Mutations in a nanobody modelled against late endosomal/lysosomal adaptor and MAPK and MTOR activator 4

The surface covered by the nanobody consisted of a loop, neighbouring strand segments and one face of a helix in late endosomal/lysosomal adaptor and MAPK and MTOR activator 4 from Nitzschia inconspicua. All structures and binding outcomes described here were computed, and none was measured.

Target sequence: MNDAASSTTNAMMNLELHPVPGQDGYVVLDLRGNLLQSDDKISLNDVTVLYQMLVASASLDRQHIPASSQKRLIVSFDTCNYNVARDANHIYIVKTVKNQ

Starting nanobody: QVQLQESGGGLVQAGGSLRLSCAASGSILVFPERGWYRQAPGKEREQVAGIRKDGSTNYADSVKGRFTISRDNDTVYLQMNSLKPEDTAVYYCAAISIRVGLGIEEIPYWGQGTQVTVSS

Co-folded model of the target and the binder:
């Protein structure tokens, strides 16, 4: 039914098949940083930096996130956002462009 | 668990041709680079050919013009023409995955190998 492998497949298909508004790139990693899926629109250097920022942010958790809860980090620029989310099994990175 | 399945090896006379195939299965990992390596008895494993996700390729000098690497989704091929006895080796399929952390790490996965023997 809904095991970790099935959940991974669903999440990856959702971002590929049903991109969010303005989506201009996505990456799915496991929690160890292994690349599971990508549309290749976000450079590996940028993925690495965003991953490092998420890992570094762990010291801000301060019990805001009970075990297995989701966490989100947003890096916002004038032209785009990077949404970096983590659940119990995966890290999702989504770049969205802003209208100009 | 990544599984790489080689096929197409065997015995062939010098001047002949073989086509090796490698299918990747059992993993949702992305492999930006696939390739073929070979190891002759008493020698170190050497890269024969590589192909990247963007379609760019590279070849060892000893096989340029004779071998062609190609990819069709999850299956990678090595067309080996004008084979020479010195091409005799165990040929290994390789798939290179990516892990991010302190930097970008390439992690190789290997097949079990297929014997290619070129008789004179």
């Amino acid at each position: 039914m809904n095991d970790a492998a099935s959940s991974t497949t669903n999440a990856m298909m959702n971002l590929e098949l049903h991109p969010v508004p303005g989506q201009d790139g996505y990456v799915v990693l496991d929690l160890r940083g292994n690349l599971l899926q990508s549309d290749d629109k976000i450079s590996l250097n940028d993925v690495t930096v965003l991953y490092q920022m998420l890992v570094a942010s762990a010291s801000l958790d301060r019990q805001h996130i009970p075990a297995s809860s989701q966490k989100r980090l947003i890096v916002s620029f004038d032209t785009c956002n990077y949404n970096v989310a983590r659940d119990a099994n995966h890290i999702y990175i989504v770049k969205t462009v802003k209208n100009q | 668990q990544v599984q790489l399945q080689e096929s197409g090896g065997g015995l062939v006379q010098a001047g002949g041709s073989l086509r090796l195939s490698c299918a990747a299965s059992g993993s949702i990992l992305v492999f930006p680079e696939r390739g073929w390596y070979r190891q002759a008895p008493g020698k170190e494993r050497e890269q024969v050919a590589g192909i990247r996700k963007d379609g760019s390729t590279n070849y060892a000098d000893s096989v340029k013009g004779r071998f062609t690497i190609s990819r069709d989704n999850d299956t990678v091929y090595l067309q080996m023409n004008s084979l020479k006895p010195e091409d005799t080796a165990v040929y290994y399929c390789a798939a290179i995955s990516i892990r991010v952390g302190l930097g970008i790490e390439e992690i190789p996965y290997w097949g079990q190998g297929t014997q290619v023997t070129v008789s004179s």

Residues were numbered sequentially along each chain, without an antibody numbering scheme. Binder CDR1 lay along target L35 to Q37, CDR2 reached target D40, and CDR3 spanned the target's R32 to L35 loop and the helix bearing L44 to Q52. All mutations were in the binder. Each design was made from and compared with the template, the best design up to that point, which was initially the starting nanobody.

Design 1 carried V100T. This CDR3 valine had packed against target L29, G33, V47, T48 and Y51, with a backbone hydrogen bond to G33. Predicted affinity fell sharply, and no reliable binding pose emerged. Threonine resembles valine in shape but replaces a methyl with a hydroxyl, which was probably costly to bury in a largely nonpolar pocket.

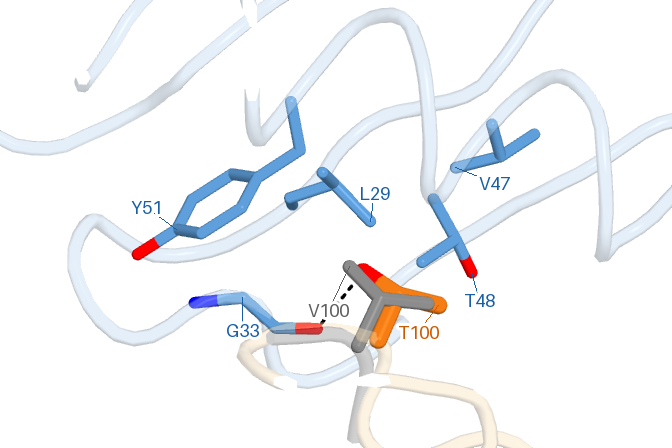
V100T with target L29, G33, V47, T48 and Y51, showing the old side chain in gray, the new one in orange and target residues in blue. In every panel, a dashed line is a polar contact in that particular model; the text goes by what most predictions agree on, which may be fewer bonds.

Design 2 combined the same pocket mutation with a change at a CDR1 isoleucine that had rested on target L36, giving I28P/V100T. Computed binding went down. P28 still touched L36, while T100 hydrogen-bonded to target T48 but no longer reached V47. Binder L29 gained contact with target N34, and binder R99 lost target R32. The loss was smaller than with V100T alone, so proline may have compensated in part, perhaps by stiffening CDR1.

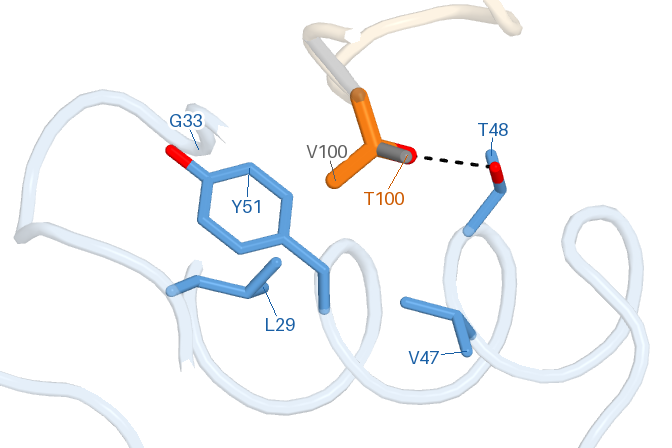
V100T with target L29, G33, V47, T48 and Y51.

Design 3 introduced I98M in CDR3, where isoleucine had packed on target L35 and L44 and formed a backbone hydrogen bond with L35. Predicted affinity was essentially unchanged, and the template stayed. Methionine preserved these contacts, suggesting that either nonpolar side chain could cover the leucines.

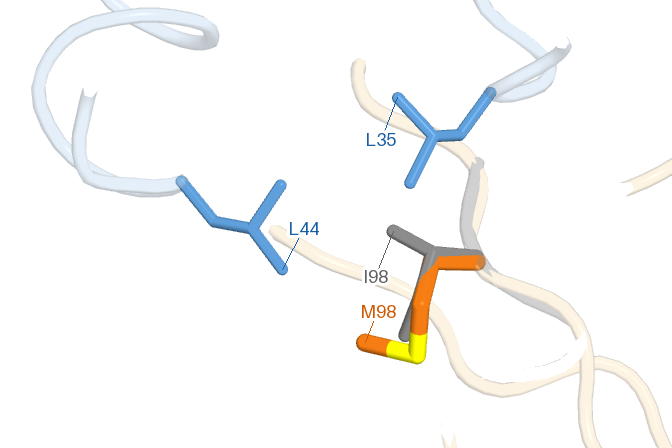
I98M with target L35 and L44.

In design 4, K53R replaced the CDR2 lysine that had lain against target D40 in a salt bridge. The result was a predicted gain, and this design became the template. Arginine kept the salt bridge and added a hydrogen bond to the backbone of target S38. Its broad guanidinium group plausibly helped it engage both partners.

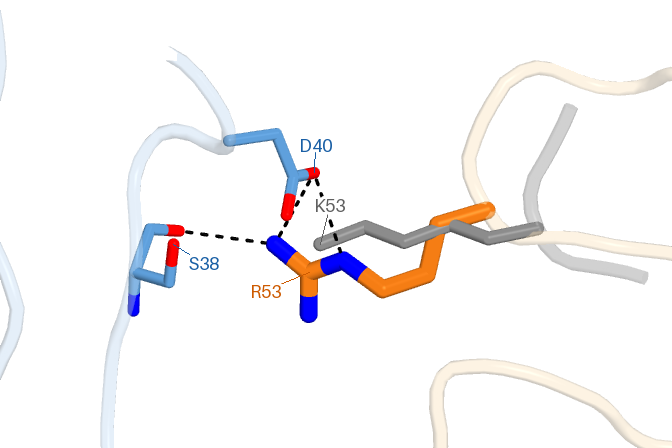
K53R with target S38 and D40.

Design 5, R53G, removed the side chain that had linked target S38 and D40. By the model, it was far less likely to bind. It could not be placed with confidence, consistent with a need for the charge pair, although glycine may also have loosened CDR2.

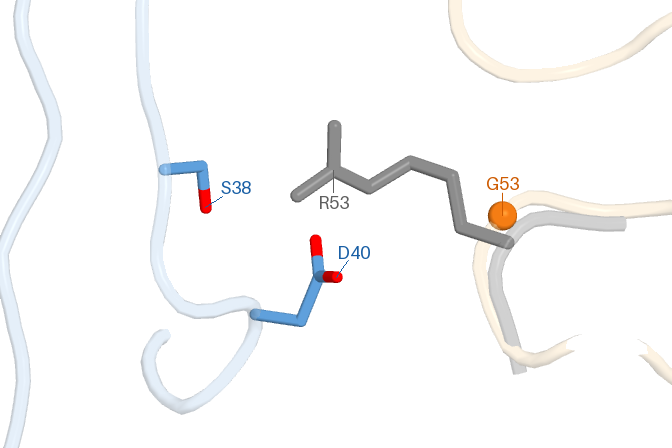
R53G superposed on the template's pose, with target S38 and D40.

Design 6 placed I28W at the CDR1 contact with target L36. Computed binding dropped steeply. Tryptophan made no consistent contact with the target, and binder V30 lost its backbone hydrogen bond to target L35. The mutation appeared to disturb how the surrounding loop met the target.

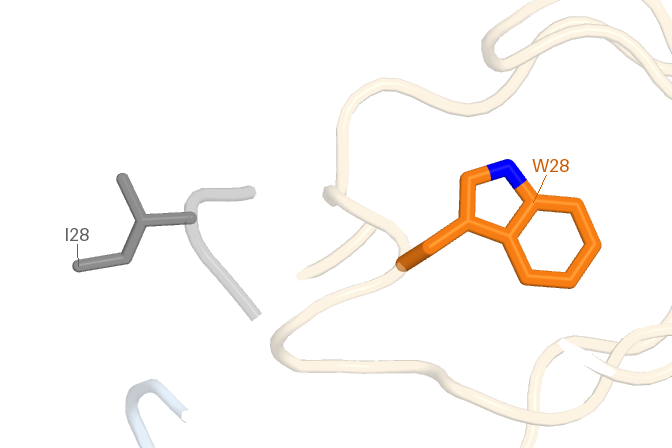
I28W, with the template superposed on the new pose.

Design 7 carried V30F/L102Y. V30 had packed on target L35, L36 and Q37 alongside its backbone bond to L35, and L102 had hydrogen-bonded through its backbone to target Q52. There was no clear predicted gain or loss, and the template was retained. F30 kept the valine's contacts and extended to target S38, Y102 kept the Q52 bond, and binder R53 lost its bond to S38. The added packing and lost bond may have offset each other.

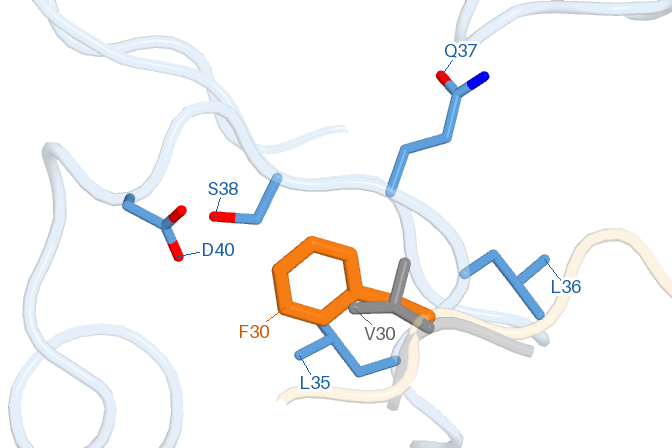
V30F with target L35, L36, Q37, S38 and D40.

In design 8, I28V shortened the side chain resting on target L36 by one carbon. A large predicted loss followed. V28 had no stable target contact, and the hydrogen bonds from binder V30 to target L35 and binder R53 to target S38 both disappeared. The contacts did not explain why so small a change reached so far.

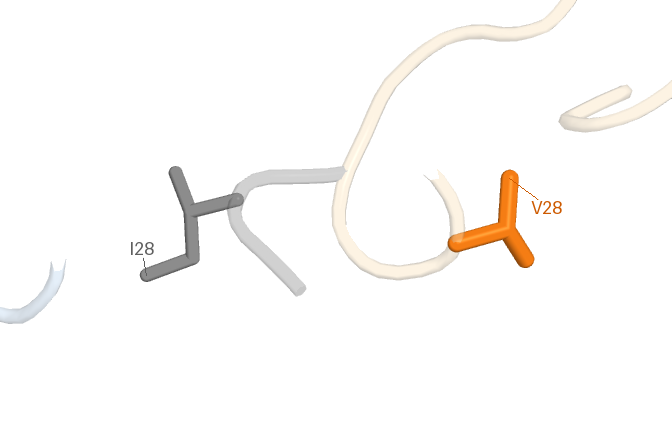
I28V, with the template superposed on the new pose.

Design 9 returned to V100T, in the pocket lined by target L29, V47, T48 and Y51, now with R53 present. Predicted affinity fell heavily. Again no dependable pose was found, suggesting that the arginine could not make up for a polar group in this pocket.

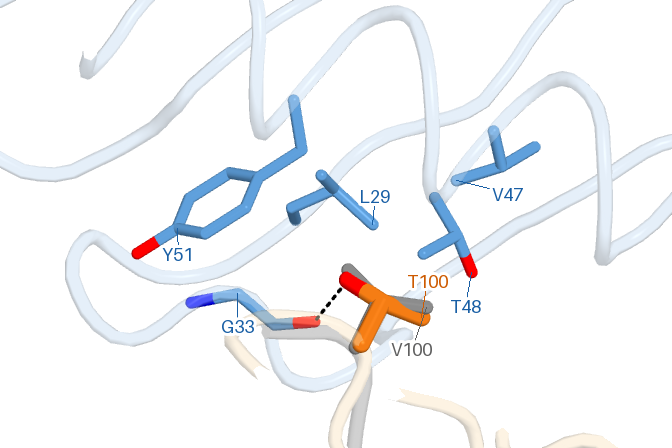
V100T with target L29, G33, V47, T48 and Y51.

Design 10 made V30T, at the valine lying along target L35 to Q37. The model judged it less likely to bind. T30 touched only L36 and lacked the backbone bond to L35, while binder I28 lost its own contact with L36. In this template, threonine seemed to shift CDR1 out of its close fit.

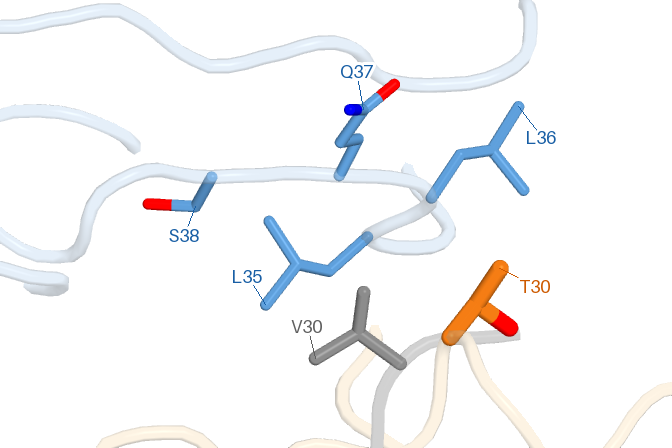
V30T with target L35, L36, Q37 and S38.

Design 11 carried I28L/R99L/I104L. I28 had contacted target L36, R99 had lain over target R32, G33 and N34, and I104 had packed on target L44 and N45. Computed binding went far down, with no trustworthy pose. Leucine may have suited the polar loop poorly at position 99, but the effects of the mutations could not be separated.

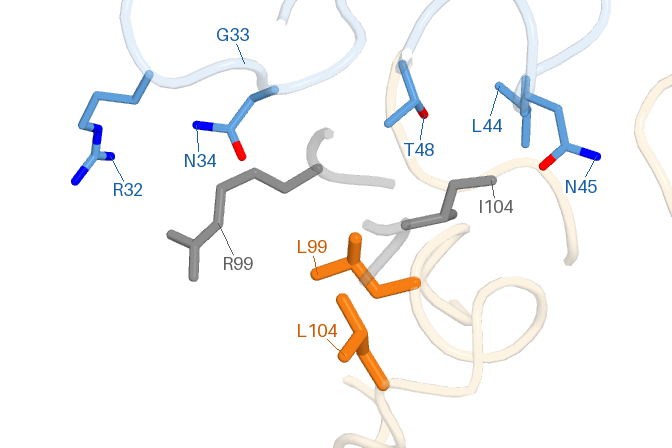
R99L/I104L superposed on the template's pose, with target R32, G33, N34, L44, N45 and T48.

Design 12, I28M/V100H/G101A, altered the contact with target L36, the pocket valine, and a glycine whose backbone had bonded to target Q52. The predicted loss was large, and the binder's placement was uncertain. A bulky, polar histidine in the valine's pocket was a plausible cause, though it was not tested alone.

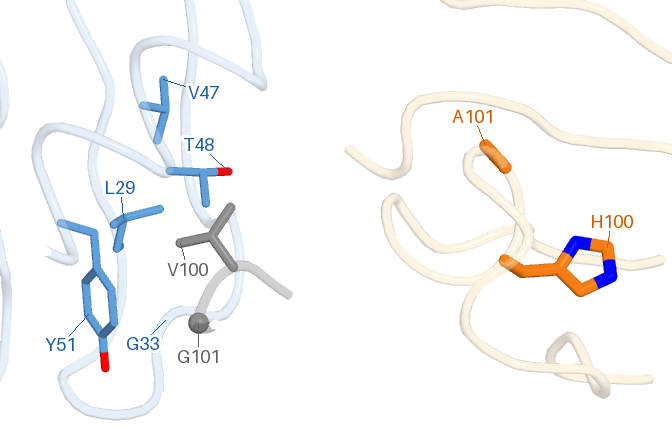
V100H/G101A superposed on the template's pose, with target L29, G33, V47, T48 and Y51.

Design 13 introduced R99E/G101T/G103H. R99 had covered the target loop, G101 had bonded to target Q52, and G103 had only grazed target T48 and Q52. Predicted affinity fell a long way, and no convincing complex was obtained. Either the charge reversal or the loss of glycines, which permit tight turns, could have disrupted the fit of CDR3.

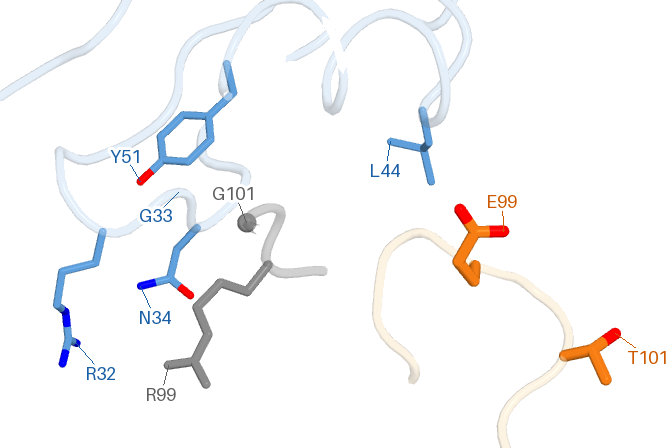
R99E/G101T superposed on the template's pose, with target R32, G33, N34, L44 and Y51.

Design 14 carried L29M/V100A/G103R. Binder L29 had brushed target N34 to L36, V100 had filled the pocket, and G103 had lightly touched the helix. This combination gave a predicted loss. M29 packed on target N34, and R103 remained marginal. A100 kept the backbone bond to target G33 but packed only on Y51, so an underfilled pocket probably contributed.

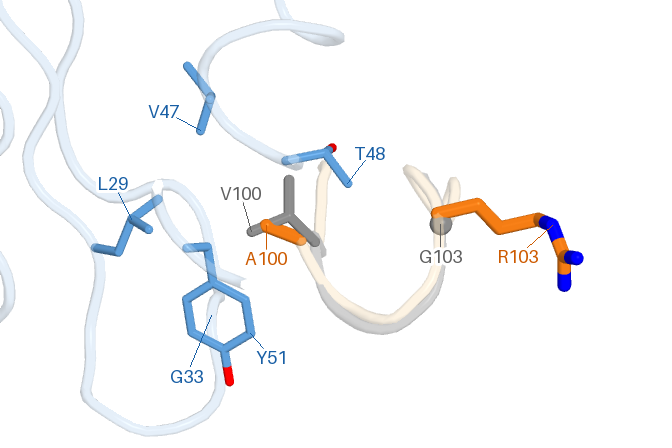
V100A/G103R with target L29, G33, V47, T48 and Y51.

In design 15, R99F alone replaced the arginine lying across target R32, G33 and N34. The nanobody became much less likely to bind, by the model, and had no well-defined pose. Together with the leucine and glutamate variants, this suggested that the polar loop suited arginine's long, flexible chain and positive tip, although no salt bridge accounted for the preference.

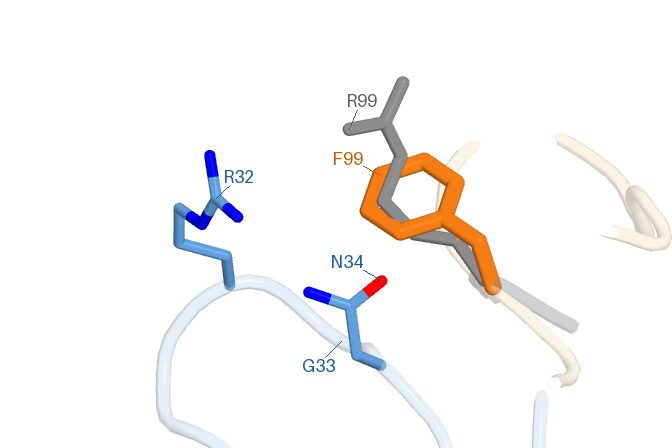
R99F with target R32, G33 and N34.

Design 16 combined V30T/P32I/L102P. V30 had run along target L35 to Q37, P32 had barely reached target L35, and L102 had made a backbone bond to target Q52. Computed binding went up, and this design became the template, with R53 retained. T30 now kept the backbone bond and packing with L35 and also hydrogen-bonded to the backbone of target L36. I32 made no lasting contact, and P102 preserved the Q52 bond. Since V30T alone had lowered predicted affinity, the accompanying mutations presumably mattered, perhaps by reshaping CDR1 or stiffening CDR3.

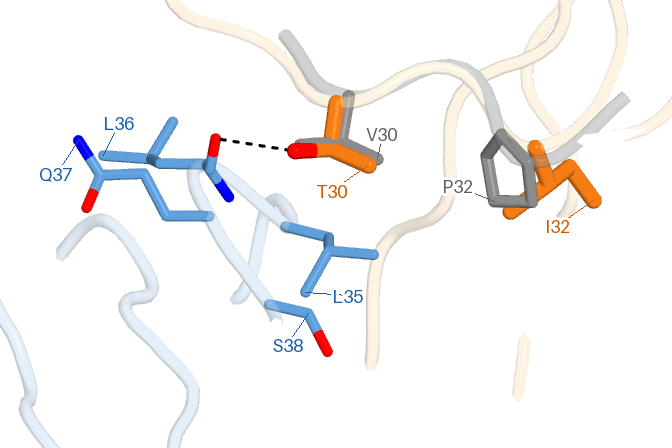
V30T/P32I with target L35, L36, Q37 and S38.

Design 17 introduced G101F at the glycine whose backbone had bonded to target Q52. Predicted affinity fell. F101 packed on target Y51, Q52 and V55 but gave up that bond. Binder R99 gained a hydrogen bond to target N34 and lost R32, while binder V100 gained a backbone bond to target T48 and lost Y51. The ring apparently won its contacts by unseating its neighbours.

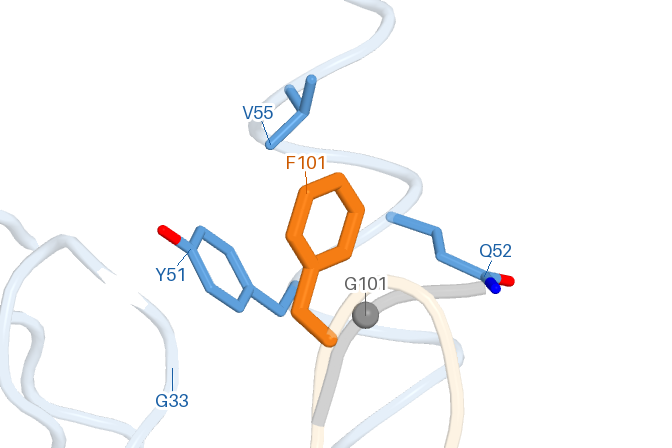
G101F with target G33, Y51, Q52 and V55.

Design 18 carried I28D/R53K. I28 had rested on target L36, and R53 had bonded to target S38 and D40. Predicted affinity rose, and both mutations were kept. D28 scarcely touched L36, whereas K53 maintained the salt bridge and the S38 hydrogen bond and packed against D40. Arginine had earlier been preferred to lysine, so the gain may have come from the aspartate or the remodelled background, but neither mutation was isolated here. The contacts offered no clear explanation.

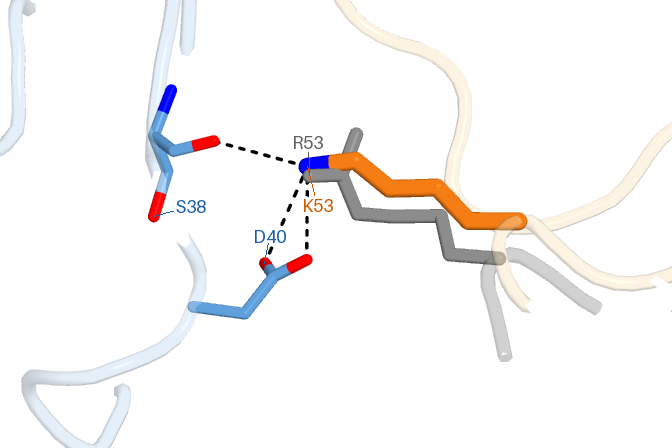
R53K with target S38 and D40.

Design 18 was the best overall, with a confidently modelled interface and predicted binding far above that of the starting nanobody. Its net changes were I28D/V30T/P32I/L102P, as position 53 had returned to lysine.

Final nanobody: QVQLQESGGGLVQAGGSLRLSCAASGSDLTFIERGWYRQAPGKEREQVAGIRKDGSTNYADSVKGRFTISRDNDTVYLQMNSLKPEDTAVYYCAAISIRVGPGIEEIPYWGQGTQVTVSS

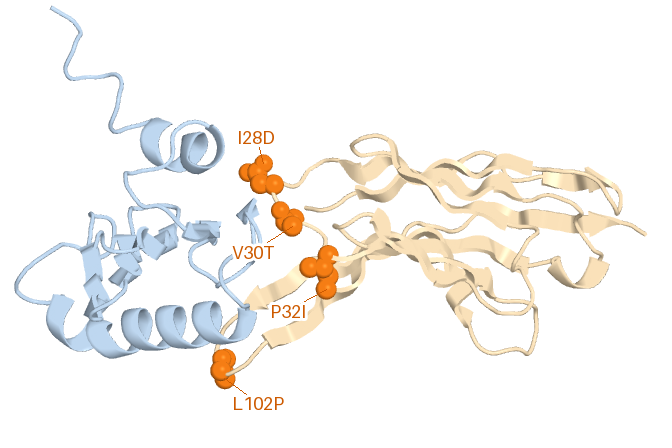
The final complex, with the target in pale blue, the binder in pale orange and side chains that differ from the start as orange spheres.

For this target, the predictions favored a compact nonpolar side chain at binder position 100, with valine filling the pocket formed by target L29, G33, V47, T48 and Y51. They also favored arginine at 99 over the target loop, lysine or arginine at 53 beside target D40, and isoleucine or methionine at 98 on target L35 and L44. Isoleucine at 104 covered target L44 and N45 but was never varied alone. Backbone hydrogen bonds carried much of the remaining interface, from binder 30 and 98 to target L35, from 100 to G33, and from 101 and 102 to Q52. Glycine was preferred at 101, while 102 accepted leucine, tyrosine or proline. CDR1 depended on context: threonine at 30 was favored in the company of I32 and P102, and the best design had aspartate at 28 with almost no packing on target L36. The changes to avoid, by the model, were polar or undersized residues at 100, replacement of R99, removal of the basic side chain at 53, bulk at 101, and tryptophan or valine at 28.